The binder covers a patch of β-sheet on a DUF3168 domain-containing protein, including an exposed strand edge and the loops beside it.

Target sequence: MNILPVVPTLRADPNVTALLGNNPLKVFEDIAPTGTAFPYAVWSVVTANPENNLDCAANIDHVSFQIVVYDSNQKRAYDIRAAIRTSLEPYCYVTSIHPNHFERILDTNVFGRGFDANWWLDR

The starting design is a 94-residue minibinder: GVKKIITFFGNYVKIIIEIEDAGKLKDPRIYRIVHLLRRAIKNLGLQIIELIVNVDSNGNLRIELIVKNADKSFSKSDKRRIRRSFRRLARRLQ

Folding the sequences together gives this model.
Amino acid sequence: MNILPVVPTLRADPNVTALLGNNPLKVFEDIAPTGTAFPYAVWSVVTANPENNLDCAANIDHVSFQIVVYDSNQKRAYDIRAAIRTSLEPYCYVTSIHPNHFERILDTNVFGRGFDANWWLDR
Amino acid sequence: GVKKIITFFGNYVKIIIEIEDAGKLKDPRIYRIVHLLRRAIKNLGLQIIELIVNVDSNGNLRIELIVKNADKSFSKSDKRRIRRSFRRLARRLQ
């Protein structure tokens, strides 16, 4: 399965790095390291569908992925999702916005804000 | 004791679990209970939308969940499966 250039794309965008850091950028595939401080984002591939002989269009690989921002600040989580979406939209199209996610375990609040998208890879 | 309330509405279910006399529970035990809840929900193929865990002034551990069934409402079979799963979990927590 091909690795999407999510991290390199976001790292090149100062609007994203202002929110998620730079070197390291707090964007992780599949799982963030234990103890990673908010805010951070996690992305993962959902499906990879090679476009072979199934339609009459050119062969373009479509990769479905999701990305979720986790933060203790609700507005900041929303703003980071918006910044990530703007940064990635030249390369993909958003297929759904995730429902708002909230957890409070004792004194700790976590807001999750994310979306699903399809990334197309030229052959 | 352990009490549970399960209420279905549209594509969602609200689950409330209350564990009495939990005022002395240490944080690792509470996080283990949360882990068991996350695992049960994952095994049912459902998504957590909201999870709130508090210890109230009476020393009871109260857990409130809102959980989503993708983009569809719950069938009668789905409801039965969910009720059964949380009944088993409640017995394990006693």

Its third strand pairs with the target through backbone hydrogen bonds, from binder Ile49, Leu51 and Val53 to target Phe102, Arg104 and Leu106. Its first helix rests against target Ile105 and Leu106. All structures and binding outcomes here are computed, not measured. Each trial changes the parent sequence, meaning the best design so far, and is compared with it.

## Trial 1: Helix and strand

What do R38L, I52D and V53W do together?

Result: They are predicted to impair binding severely. In the parent sequence, Arg38 forms a salt bridge with target Glu103, while Ile52 and Val53 lie against target Phe102 and Ile105. The variant has no reliable bound structure, and lost charge pairing or disturbed packing could be responsible.

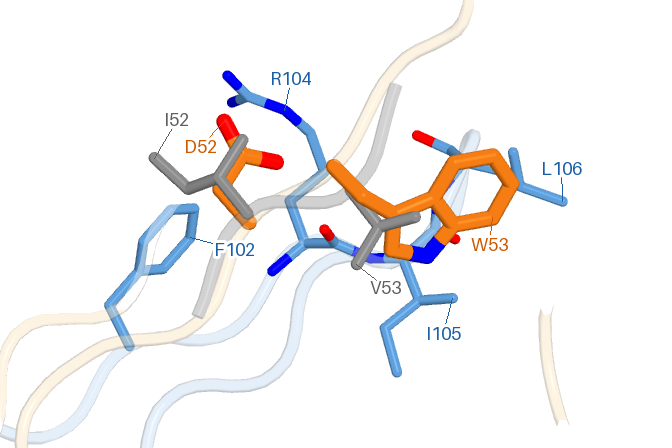
V53W and I52D overlaid on the parent pose near target Phe102 and Ile105, with old side chains gray, new ones orange and target residues blue. Only one of the repeated predictions is pictured each time, with dashes for its possible hydrogen bonds; only those that persist from model to model count as bonds in the text.

## Trial 2: Lysine at 51

How does L51K affect binding?

Result: This substitution alone is predicted to impair binding greatly. Binder Leu51 nestles against target Glu103 and Ile105, whereas the lysine variant cannot be placed with confidence. Despite the nearby glutamate, the site may be too enclosed for a charge.

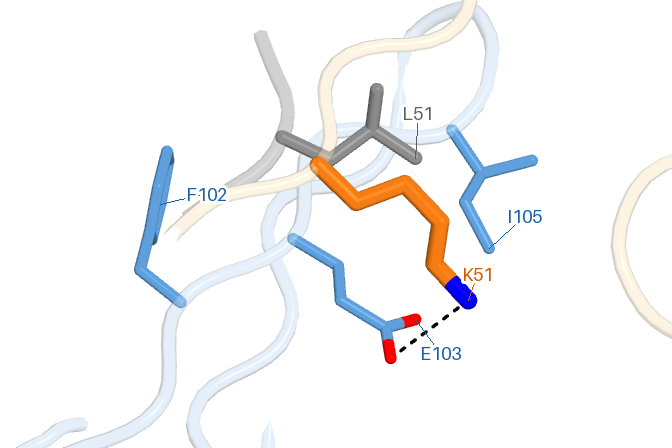
L51K beside target Phe102, Glu103 and Ile105.

## Trial 3: Arginine in the loop

Does G45R make a difference?

Result: Predicted binding is essentially unchanged, so the parent sequence stays. Neither glycine nor arginine makes lasting contact with the target from this binder loop.

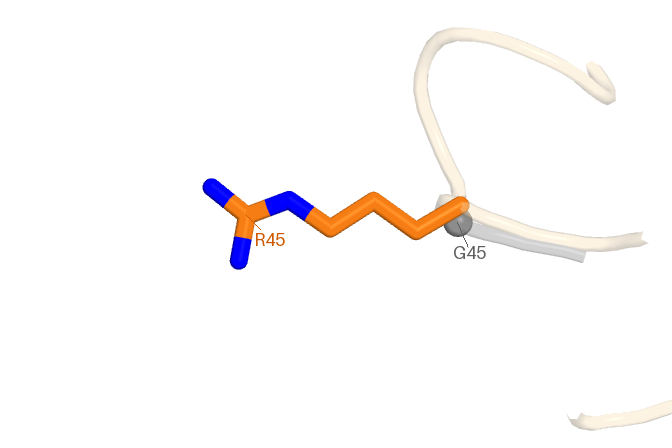
G45R, with no target residue close enough to draw.

## Trial 4: Three polar replacements

What follows from I30T, R38K and V53E?

Result: Binding is predicted to be badly impaired. Binder Ile30 and Val53 originally cover target Leu106 and Ile105, a greasy patch that probably suits polar replacements poorly. Lysine keeps Arg38's charge but shortens its reach. No dependable complex emerges to separate these effects.

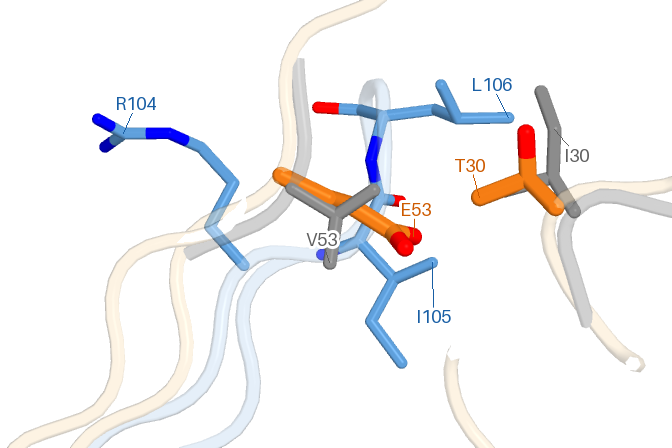
V53E and I30T overlaid on the parent pose near target Arg104, Ile105 and Leu106.

## Trial 5: Moving a negative charge

How does the design respond to D27Q, R38D and I49L?

Result: The combination is predicted to impair binding sharply, leaving the bound arrangement uncertain. Binder Asp27 only grazes target Leu106, and Ile49 meets target Pro99. R38D could turn the salt bridge with target Glu103 into repulsion, though it is not tested alone.

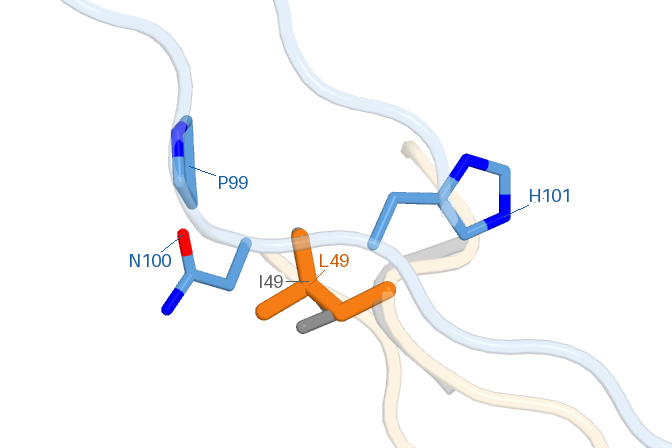
I49L overlaid on the parent pose near target Pro99, Asn100 and His101.

## Trial 6: Moving a glycine

What happens with R32E, G45R and I48G?

Result: Together they are predicted to improve binding, and all three enter the parent sequence. Binder Ile48 only brushes target His101 and Glu103, but Gly48 makes a backbone hydrogen bond to His101. Arg45 now reaches target Val46, while position 32 has no stable contact before or after.

The helix also engages further: binder Val34 meets target Ile105, His35 meets target Ile31, and Arg38 hydrogen-bonds to target Tyr40. Removing bulk at 48 may let the binder settle closer, but no variant isolates that change.

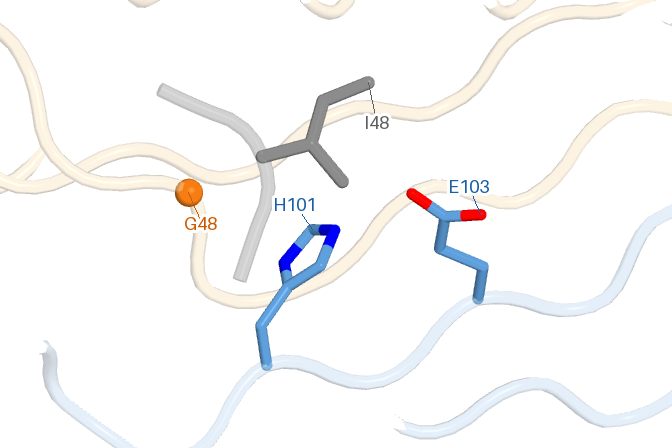
I48G beside target His101 and Glu103.

## Trial 7: Changing sizes

What is the effect of V34L, Q47A and G48A?

Result: Modelled binding is severely impaired, with no trustworthy placement on the target. The substitutions affect binder contacts with target Ile105, Pro99 and His101, respectively. Extra bulk at 34 or 48 might crowd the interface, while alanine at 47 offers less packing surface.

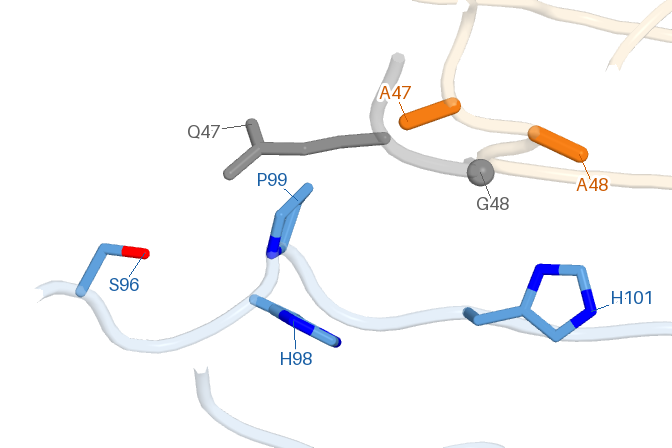
G48A and Q47A near target Ser96, His98, Pro99 and His101.

## Trial 8: Methionine at 42

What does K42M do?

Result: It is predicted to improve binding and is carried forward. Binder Lys42 lies against target Ser44 and Gln66; methionine keeps both and adds target Val42, Trp43 and Val68. A flexible, uncharged side chain seems better suited to this partly hydrophobic sheet face. Nearby, binder His35 gains contact with target Tyr40, and Arg39 with target Asp30 and Ile31.

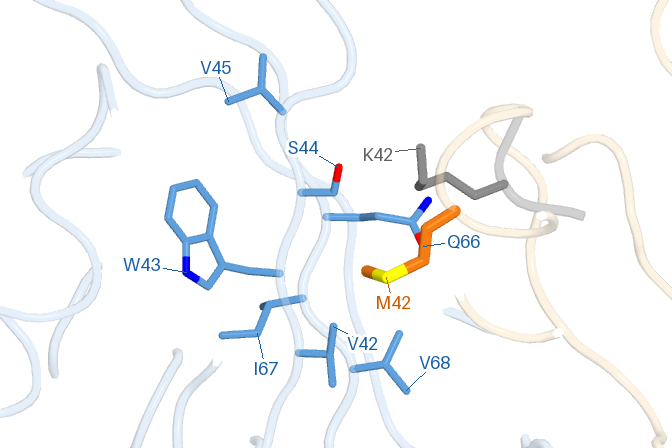
K42M among target Val42, Trp43, Ser44, Gln66 and Val68.

## Trial 9: Helix, loop and strand

How do L36E, L46T and I52Y fare?

Result: They are predicted to impair binding strongly. Binder position 46 loses its backbone hydrogen bond to target Gln66, which bonds to binder Met42 and Arg45 instead. Met42 also loses its packing against target Val42 and Trp43. Positions 36 and 52 keep their contacts, so a shift around the loop is one plausible cause.

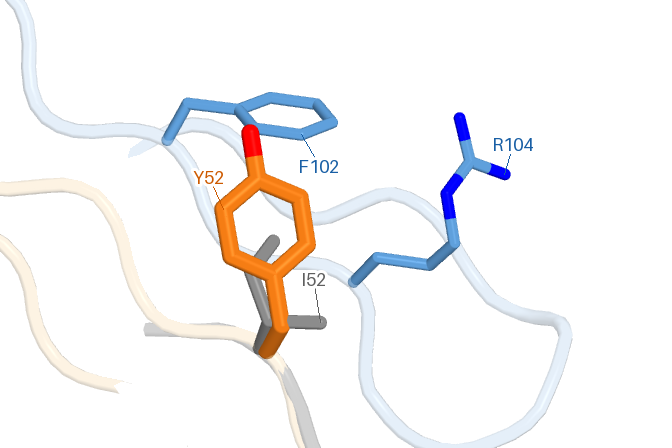
I52Y beside target Phe102 and Arg104.

## Trial 10: Consecutive strand positions

What comes of I49L, E50L and L51Y?

Result: Binding is predicted to stay about level, and the substitutions are not kept. Backbone pairing with target Phe102 and Arg104 survives. Binder Leu50 settles against Phe102, and Tyr51 trades target Ile105 for His101. Gains may offset losses, which include binder Gln47's hydrogen bond to target Asp116.

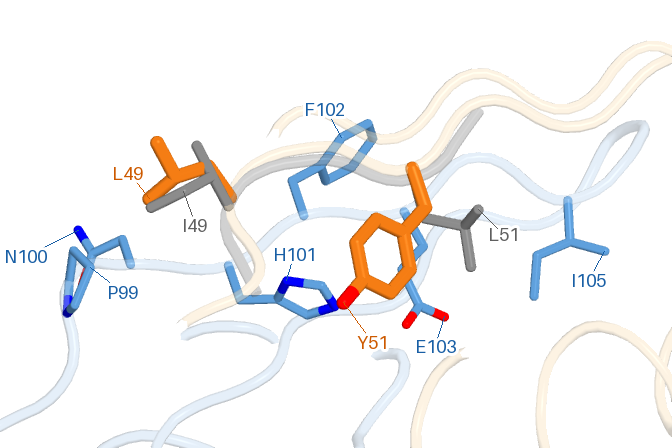
L51Y and I49L near target Pro99, His101, Phe102 and Glu103.

## Trial 11: Leucine at 32

Does E32L alter binding?

Result: It is predicted to impair binding. Binder Glu32 merely skims target Thr34, and leucine finds no regular partner. Further along, binder His35 loses target Tyr40, and Arg39 loses target Asp30 and Ile31, suggesting an indirect effect on how the helix sits.

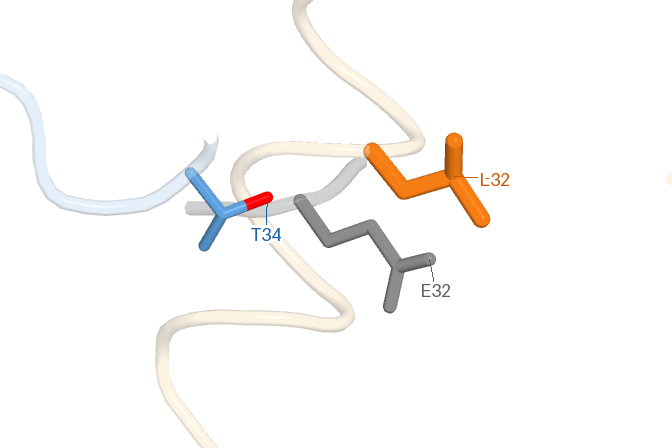
E32L near target Thr34.

## Trial 12: Three scattered positions

Where do N43Y, I52L and K68G lead?

Result: Binding is impaired in the prediction. Binder Ile52 rests on target Phe102 and Arg104, which leucine hardly reaches. Positions 43 and 68 make only marginal contacts to begin with, so looser packing at 52 is a reasonable but unproven explanation.

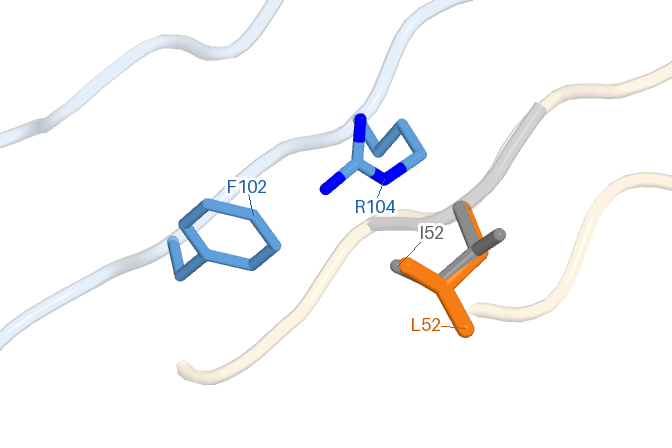
I52L beside target Phe102 and Arg104.

## Trial 13: Two helix rings and a strand residue

What do Y31E, H35Q and I49R change?

Result: Predicted binding barely moves, and the parent sequence stands. Binder position 31 leaves target Ile105 for Thr34 and Gly35. Gln35 hydrogen-bonds to target Tyr40, and Arg49 to the backbone of target Asn100. Lost packing, including binder Ile30 against target Leu106, may cancel these additions.

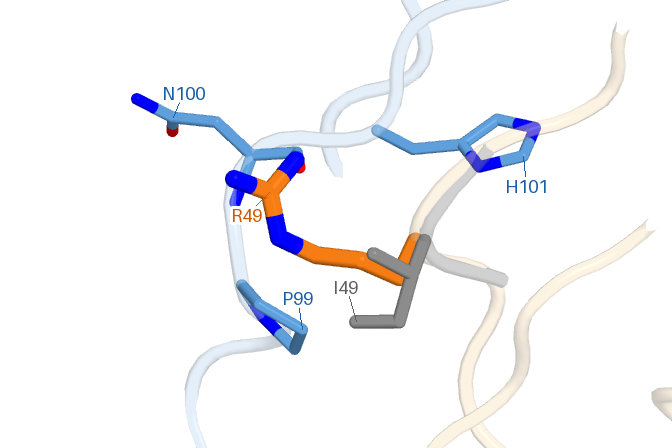
I49R near target Pro99, Asn100 and His101.

## Trial 14: Adding positive charge

How does I49R behave alongside D27K and H35N?

Result: This set is predicted to improve binding and joins the parent sequence. Binder Lys27 lies against target Leu106, which aspartate scarcely touches, perhaps because lysine has a longer hydrocarbon stem. Asn35 retains contact with target Ile31 and adds a hydrogen bond to the backbone of target Ala32. Arg49 preserves isoleucine's contacts. The share due to each substitution is unknown.

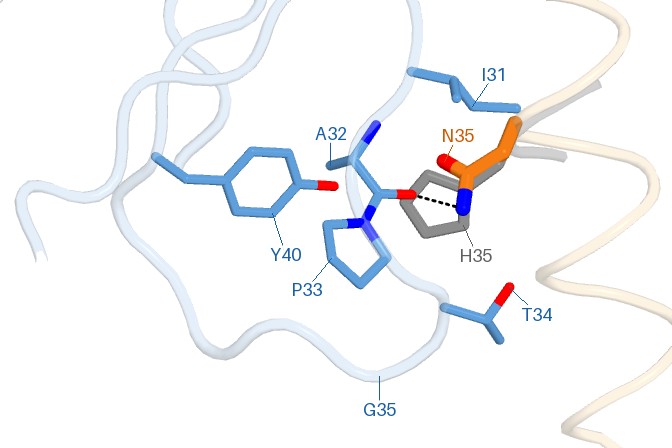
H35N near target Ile31, Ala32 and Tyr40.

## Trial 15: Redistributing polarity

What happens when K27L, V34E and Q47T are combined?

Result: They are predicted to impair binding heavily, and no clear binding mode remains. Binder Lys27 and Val34 normally cover target Leu106 and Ile105, while Gln47 hydrogen-bonds to target Ser96 and Asp116. Glutamate may be unwelcome against Ile105, and threonine may be too short for those bonds.

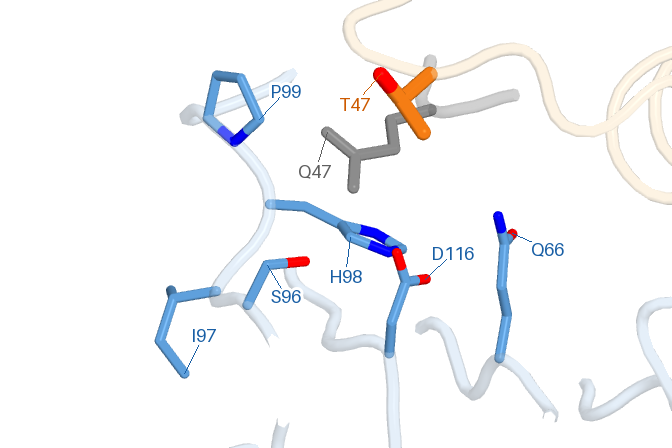
Q47T near target Ser96, His98, Pro99 and Asp116.

## Trial 16: Leucine and two rings

How do V34L, R38H and I52Y affect the design?

Result: Computed binding is greatly impaired, without a convincing complex. Binder Arg38 engages target Tyr40, Tyr70 and Glu103, a network that the shorter, mostly neutral histidine is unlikely to reproduce. V34L, beside target Ile105, and I52Y, beside target Phe102, could also contribute, since both appear in other unfavorable combinations.

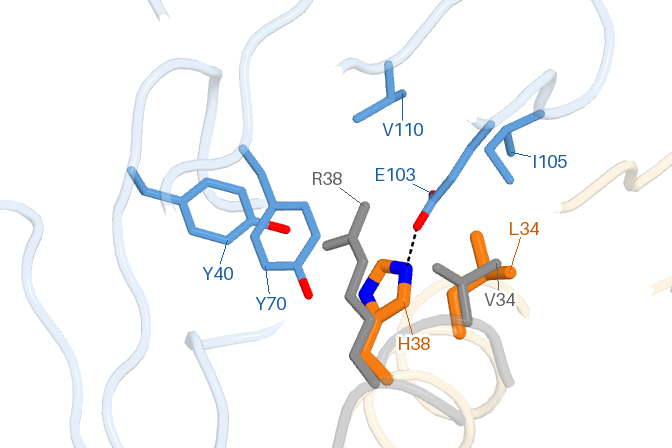
R38H and V34L near target Tyr40, Tyr70, Glu103 and Ile105.

## What this target wants

The best design comes from trial 14 and is predicted to bind far better than the start. It carries D27K, R32E, H35N, K42M, G45R, I48G and I49R.

Final sequence: GVKKIITFFGNYVKIIIEIEDAGKLKKPRIYEIVNLLRRAIMNLRLQGRELIVNVDSNGNLRIELIVKNADKSFSKSDKRRIRRSFRRLARRLQ

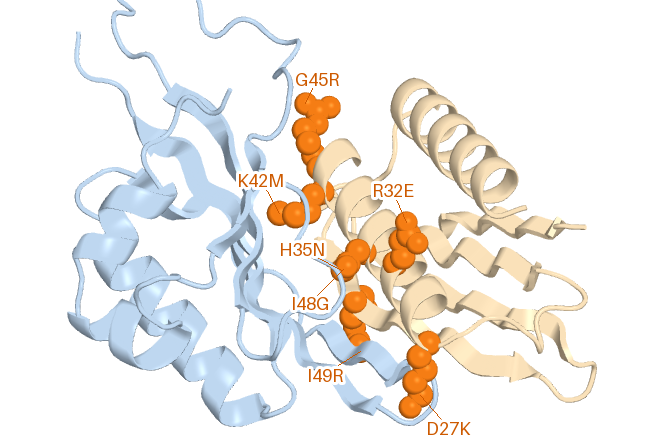
The final complex, with the target pale blue, the binder pale orange and side chains that differ from the start as orange spheres.

The predictions favor a binder strand whose backbone, at positions 49, 51 and 53, pairs with target Phe102, Arg104 and Leu106. Binder position 49 accepts varied side chains, whereas 51 accommodates leucine or, in combination, tyrosine, but not lysine. The favored strand also has a hydrogen-bonding glutamine at 47, glycine at 48 and β-branched hydrophobic residues at 52 and 53.

On the binder helix, they favor hydrocarbon surface from Lys27, Ile30, Tyr31 and Val34 over target Ile105 and Leu106, a polar residue at 35, and arginine at 38 facing target Glu103. Methionine at 42, against the sheet face, is the one predicted gain traced to a single substitution.

The clearest things to avoid are lysine at 51 and leucine at 32, each tested alone. Evidence from combined substitutions also argues against replacing Arg38 or Gln47, enlarging Val34, or putting acidic side chains at 34, 52 or 53.